Designing a minibinder against an autophagy-related protein from a viral metagenome

Target sequence: MPQKSSSSSYKNTTTFEERLQKSTKMTSLYPDRIPVIVEMSSSSASYNTYIASSHKVKYLVPYDITMGQFIKILRDKVKIEPVTALFFFINNKLFPIITPIGDIYKEHRDEDGFLYIEFCEESTFG

Starting binder sequence: QEEEYVFEKTPYGIYILHIRLVPDPETGGYREVTEPYYLYRDENGEMVIIPAEEFEELLKKQQ

All structures and outcomes here are computed predictions, and none has been confirmed by experiment.

Variant 1. Q: What does Glu8Leu, in the binder's first strand, do to the starting design? A: Computed binding goes down. Glu8 only grazes the target's Arg33 and Pro62, yet with leucine the binder cannot be placed reliably. Such faint contacts do not explain the loss, and the starting design is kept.

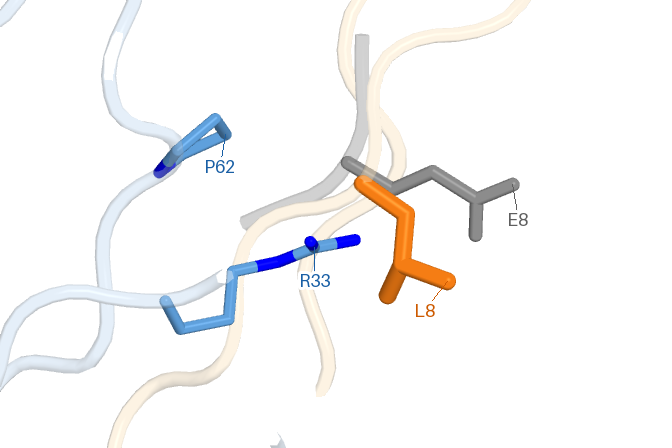
Glu8Leu beside the target's Arg33 and Pro62, with the old side chain gray, the new one orange and target residues blue. Throughout, dashed lines are the polar contacts of just the one model drawn; the discussion ignores those that don't recur across predictions.

Variant 2. Q: How does Lys9Arg, in the same strand, fare? A: Predicted binding is about the same. Lys9 rests against the target's Ile65, whereas arginine forms a salt bridge with Asp64 and hydrogen bonds to that residue's backbone and to Gln69. These polar gains may be offset by lost packing, including that of the binder's Leu39 on the target's Lys72. The replacement is not kept.

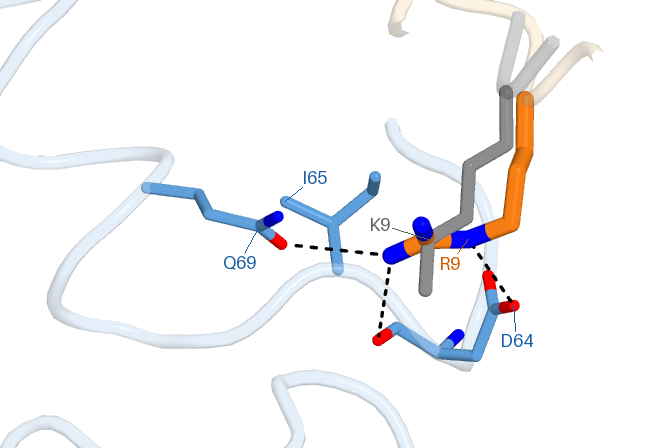
Lys9Arg with the target's Asp64, Ile65 and Gln69.

Variant 3. Q: What follows from Glu4Ile in the first strand? A: Computed binding goes up. Glu4 gives up a salt bridge with the target's Lys22, and isoleucine packs against its Leu60 instead. A nonpolar side chain that favors strands may be worth more here than an exposed ion pair, although contacts elsewhere also shift. This becomes the best design so far.

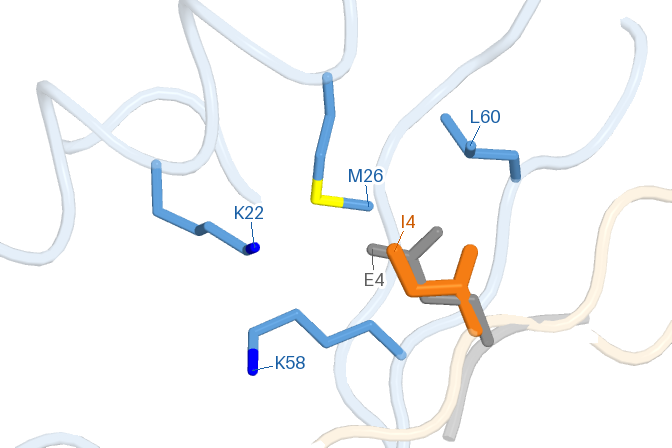
Glu4Ile with the target's Lys22, Met26, Lys58 and Leu60.

Variant 4. Q: What happens when Glu3Arg and Ile4Val are joined by Ile19Trp in the second strand? A: Predicted binding is much weaker, with no dependable placement. The binder's Glu3 pairs its backbone with the target's Lys56 and Lys58, so arginine may be repelled there. Valine also shortens the side chain facing Leu60, and tryptophan adds bulk near the target's Tyr30. Their effects cannot be separated, and none is kept.

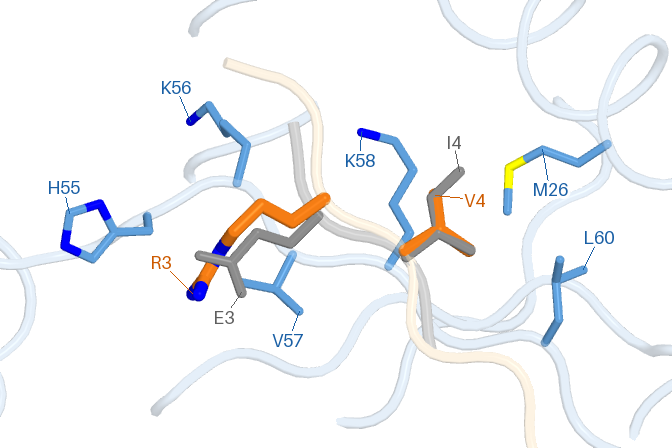
Glu3Arg and Ile4Val with the target's Lys56, Val57, Lys58 and Leu60.

Variant 5. Q: How do Glu2Ile, Tyr5Asp and Lys9Arg, all in the first strand, work together? A: Computed binding drops sharply, and the complex becomes uncertain. Lys9Arg is neutral in the starting design, so suspicion falls on the others. Isoleucine cannot keep Glu2's salt bridge with the target's Lys22, and aspartate removes the ring that lies against its Val57, Tyr59 and Lys77. The variant is dropped.

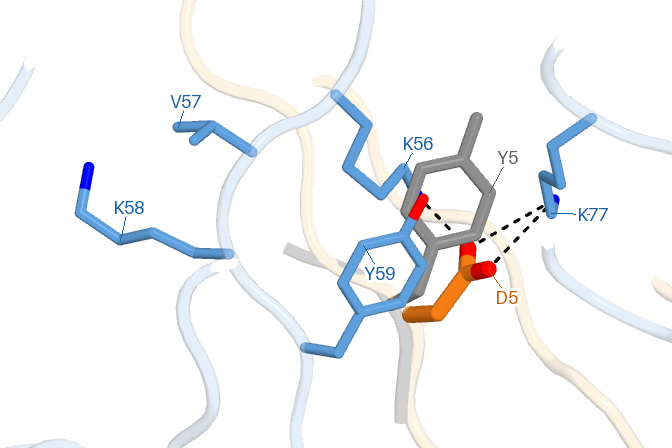
Tyr5Asp with the target's Val57, Tyr59 and Lys77.

Variant 6. Q: What comes of Ile4Met, Tyr5Phe and Glu8Gly? A: Predicted binding is weaker, so the set is left behind. Methionine reaches the target's Met26 as well as Leu60, phenylalanine keeps the tyrosine's contacts, and position 8 stays at the fringe. The contacts offer no explanation, though flexible glycine might destabilize the binder's strand.

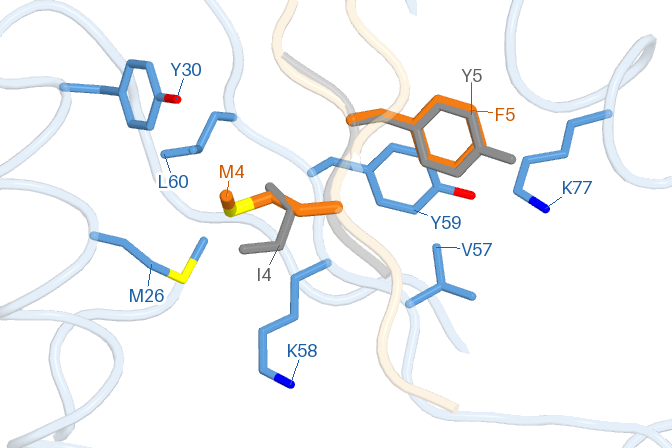
Tyr5Phe and Ile4Met with the target's Met26, Val57, Tyr59, Leu60 and Lys77.

Variant 7. Q: What is the effect of Gln1His at the binder's N-terminus? A: Computed binding is essentially unchanged. Either side chain merely brushes the target's Lys56, which suggests little rests on this swap. The binder's Phe7 gains packing on the target's Pro62 without evident benefit, and Gln1 stays.

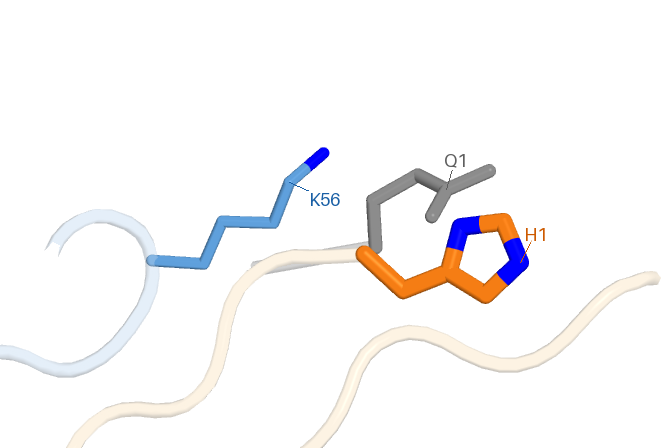
Gln1His beside the target's Lys56.

Variant 8. Q: How do Ile4Glu and Tyr5Lys fare with Met47Gly in the fourth strand? A: Computed binding goes down a long way, and no reliable arrangement emerges. Ile4Glu undoes the gain beside the target's Leu60, while Tyr5Lys trades an aromatic ring for a positive charge near its Lys77. Met47 only skims the target's Lys72 and Asp76, but glycine could loosen the fold. Any of these may contribute, and all are discarded.

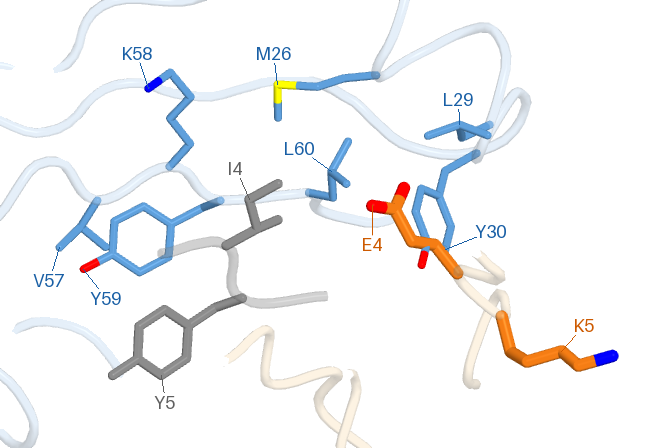
Tyr5Lys and Ile4Glu laid onto the earlier design's pose, with the target's Val57, Lys58, Tyr59 and Leu60.

Variant 9. Q: What does Phe7Tyr do in the first strand? A: Predicted binding is weaker. Phe7 nestles among the target's Tyr59, Val61, Phe70 and Ile73. Tyrosine keeps the backbone hydrogen bonds to Arg33 and Leu60 but loses Val61 and Phe70, suggesting that this nonpolar pocket accommodates the added hydroxyl poorly. Phe7 is retained.

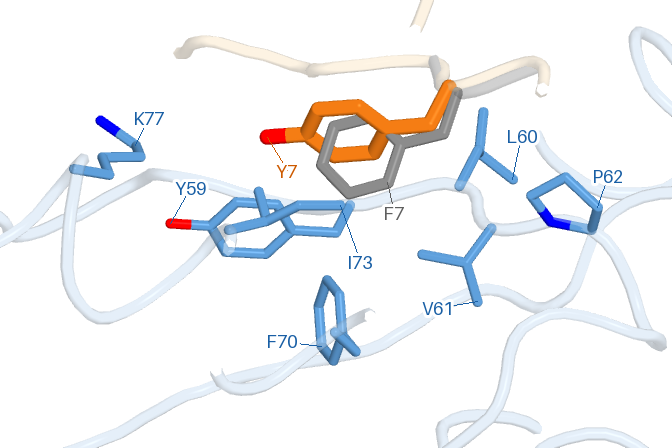
Phe7Tyr with the target's Tyr59, Val61, Phe70 and Ile73.

Variant 10. Q: What results from Tyr5Trp and Phe7His, plus Leu39Ala in the third strand? A: Predicted binding is far weaker, and the binder's position is unresolved. Tryptophan enlarges the ring beside the target's Val57, histidine brings polarity into the Val61 and Phe70 pocket, and alanine shortens a side chain that touches Ile73. Disturbed nonpolar packing is a likely cause, though no one replacement can be blamed. None is kept.

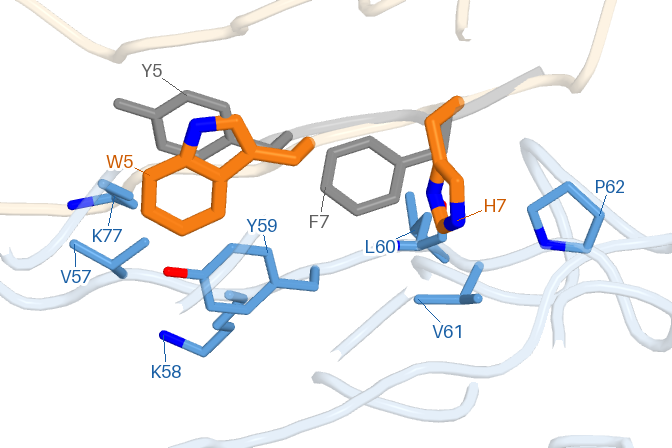
Tyr5Trp and Phe7His laid onto the earlier design's pose, with the target's Val57, Tyr59, Val61 and Lys77.

Variant 11. Q: How does the binder respond to Glu3Lys, Lys9Glu and Ile19Met? A: Computed binding falls steeply, leaving no trustworthy complex. Position 3 turns positive beside the target's Lys56 and Lys58, and position 9, which packs on Ile65, turns negative near its Asp64. Both reversals could cause repulsion, while Ile19 has hardly any contact to lose. The set is rejected.

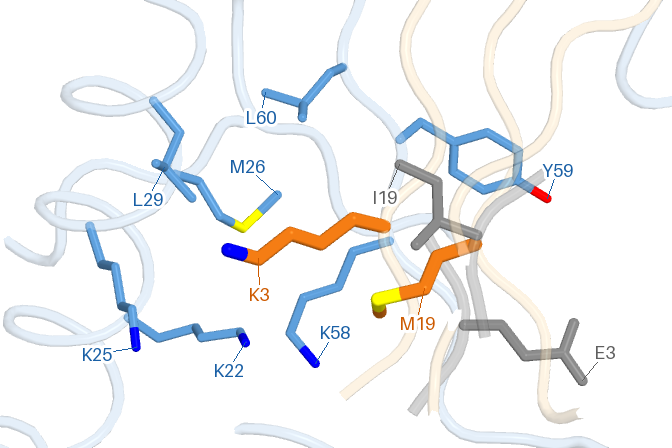
Glu3Lys and Ile19Met laid onto the earlier design's pose, with the target's Lys22, Met26, Lys58 and Leu60.

Variant 12. Q: What about Glu2Val and Glu3Arg, with Arg41His in the third strand? A: Predicted binding is much weaker, and the placement is unreliable. Histidine might ease the repulsion between the binder's Arg41 and the target's Lys72. However, the first strand loses acidic groups facing a lysine-rich surface, including the partner of the target's Lys22, which plausibly matters more. Nothing carries forward.

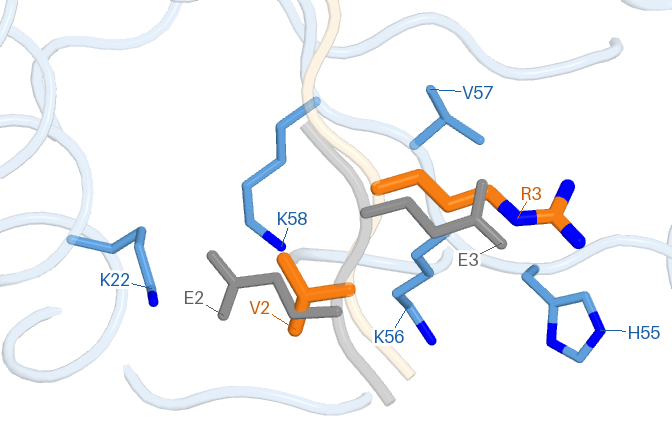
Glu3Arg and Glu2Val with the target's Lys22, Lys56, Val57 and Lys58.

Variant 13. Q: What does Glu3Lys do alone? A: Computed binding goes down. Lysine preserves the backbone pairing with the target's Lys56 and Lys58 but loses the packing on Val57. Added positive charge probably suits this basic stretch poorly too. The decline is smaller than in variant 11, implying that the other replacements there add to the damage. Glu3 stays.

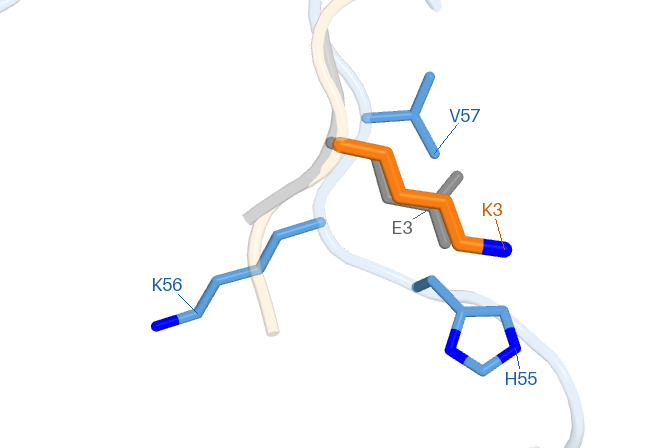
Glu3Lys with the target's His55, Lys56 and Val57.

Variant 14. Q: How do Glu2Arg, Glu8Lys and Leu39Ile fare together? A: Computed binding goes down heavily, with no clear way for the chains to meet. Arginine puts a like charge where Glu2 pairs with the target's Lys22, lysine adds another near its Arg33, and isoleucine reshapes the contact with its Ile73. Repulsion is a reasonable guess, though it is not isolated. The variant is set aside.

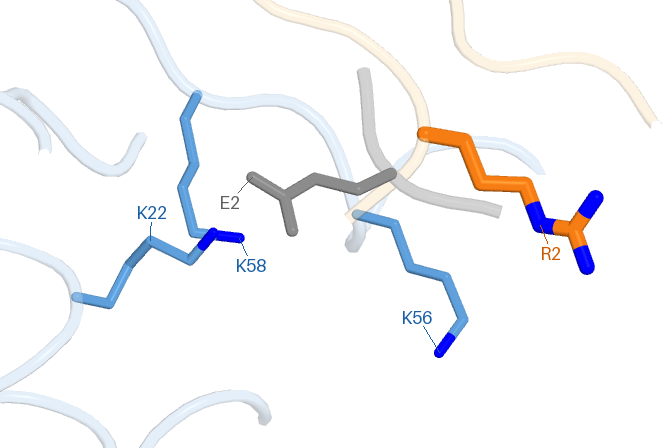
Glu2Arg with the target's Lys22, Lys56 and Lys58.

Variant 15. Q: What happens with Gln1Glu and Phe7Ile, plus His18Lys in the second strand? A: Predicted binding is much stronger. Ile7 keeps the backbone hydrogen bonds and the packing on the target's Val61, Phe70 and Ile73, gives up Tyr59, and adds Pro62 and Ile65. Glu1 only grazes the target's Lys56, and Lys18 makes no lasting contact. A better fit for the branched side chain is plausible, but the credit belongs to the set, which becomes the best design so far.

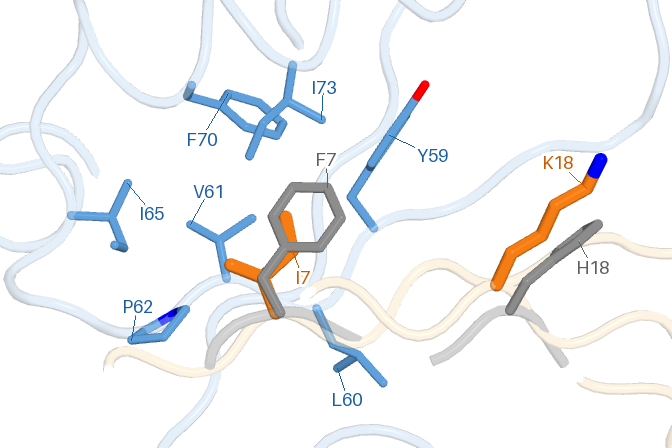
Phe7Ile and His18Lys with the target's Val61, Pro62, Ile65, Phe70 and Ile73.

Variant 16. Q: What is the result of Glu3Asp, Tyr5Phe and Arg41Glu? A: Computed binding goes down. In the best design so far, Glu3 packs on the target's Val57 and forms a salt bridge with Lys77. The shorter aspartate loses both and turns to His55, so reach may matter as well as charge. Phe5 keeps the tyrosine's contacts, and position 41 has no steady partner either way. None is adopted.

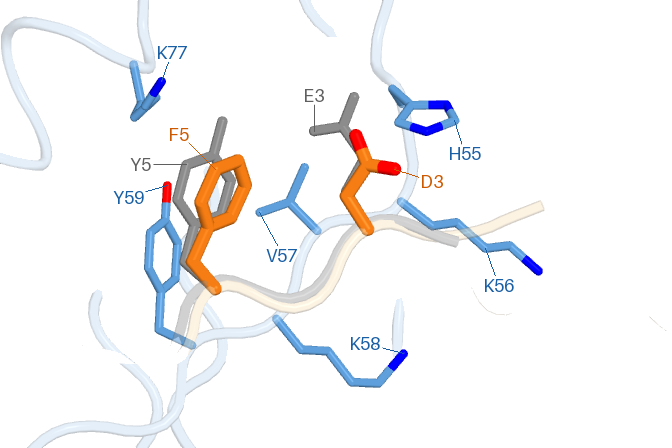
Tyr5Phe and Glu3Asp with the target's His55, Val57, Tyr59 and Lys77.

Variant 17. Q: What do Glu1Trp, Ile4Gln and Lys9Tyr do? A: Predicted binding is far weaker, and the binder finds no convincing position. Lys9 now forms a salt bridge with the target's Asp64, which tyrosine cannot supply. Glu1 and Ile4 touch the target only lightly, but losing an acid and a strand-favoring residue could also count. The causes remain entangled, and the variant is dropped.

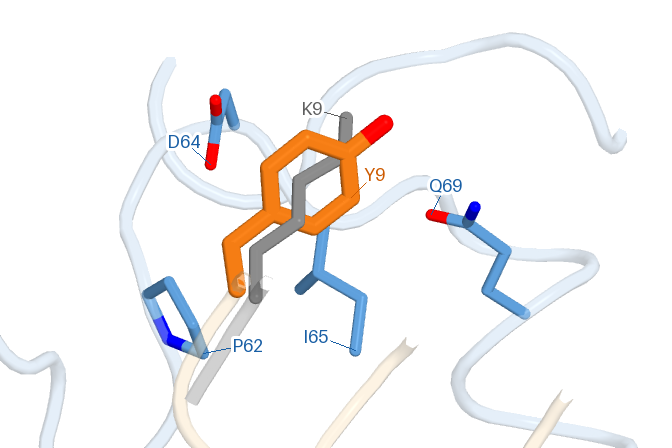
Lys9Tyr with the target's Pro62, Asp64, Ile65 and Gln69.

Variant 18. Q: How do Tyr5Phe and Val6Ile fare with Tyr37Lys in the third strand? A: Computed binding goes up. Phe5 preserves the ring's contacts, and Ile6 packs on the target's Tyr30 but no longer on Leu60. Where Tyr37 has no steady contact, lysine forms a salt bridge with the target's Asp76, despite lying near its Lys79. That bridge may help, though it is not tested alone. Together they give the new best design so far.

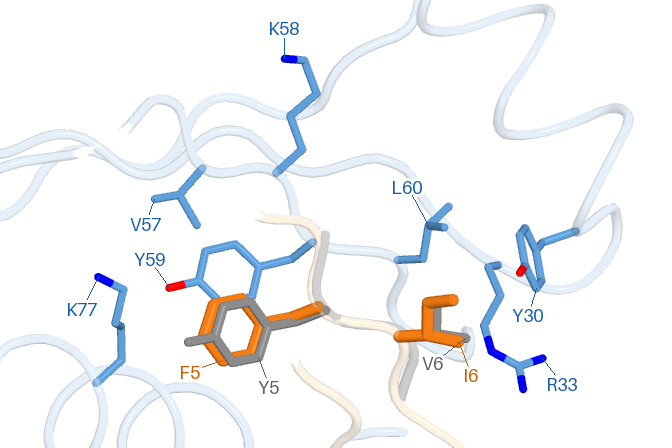
Tyr5Phe and Val6Ile with the target's Tyr30, Val57, Tyr59 and Leu60.

Variant 19. Q: What does Thr27Leu do in a binder loop? A: Predicted binding holds about level. Neither side chain makes a lasting contact with the target, so the extra nonpolar surface presumably has nothing there to pack against. Thr27 stays.

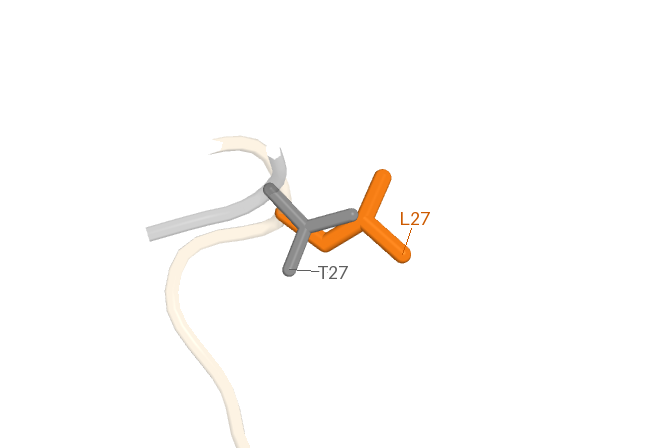
Thr27Leu, with no target residue close enough to be drawn.

The best design overall is variant 18, which carries Gln1Glu, Glu4Ile, Tyr5Phe, Val6Ile, Phe7Ile, His18Lys and Tyr37Lys. Its predicted binding is much stronger than that of the starting design, and its interface is modelled with confidence.

Final binder sequence: EEEIFIIEKTPYGIYILKIRLVPDPETGGYREVTEPKYLYRDENGEMVIIPAEEFEELLKKQQ

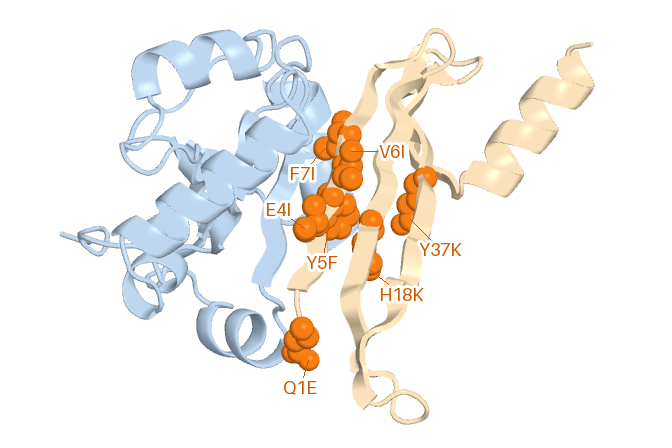
The whole final complex, with the target pale blue, the binder pale orange and side chains that differ from the start as orange spheres.

For this target, the predictions favor a binder strand whose backbone pairs with the target's Lys56, Lys58 and Leu60 through binder positions 3, 5 and 7. Position 5 suits phenylalanine or tyrosine against the target's Val57, Tyr59 and Lys77. Position 7 suits a nonpolar side chain among the target's Val61, Phe70 and Ile73, with isoleucine in the best design. Isoleucine also beats glutamate at position 4, although its direct contact later fades, and the binder's Ile6 covers the target's Tyr30. The binder's Ile14, Ile16, Leu39, Met47 and Ile49 extend the packing, chiefly over the target helix bearing Gln69, Lys72 and Ile73.

Around this core, the predictions favor complementary charges. The binder's Glu2 pairs with the target's Lys22 and Lys58, and its Glu3 with Lys77, while the binder's Lys9 and Lys37 meet the target's Asp64 and Asp76. Single replacements argue against lysine at position 3, tyrosine at 7 and, for unclear reasons, leucine at 8. Combined replacements suggest, less firmly, that it is best to avoid losing the acid at position 2, shortening it at 3, putting a charge at 5 or giving up the positive charge at 9.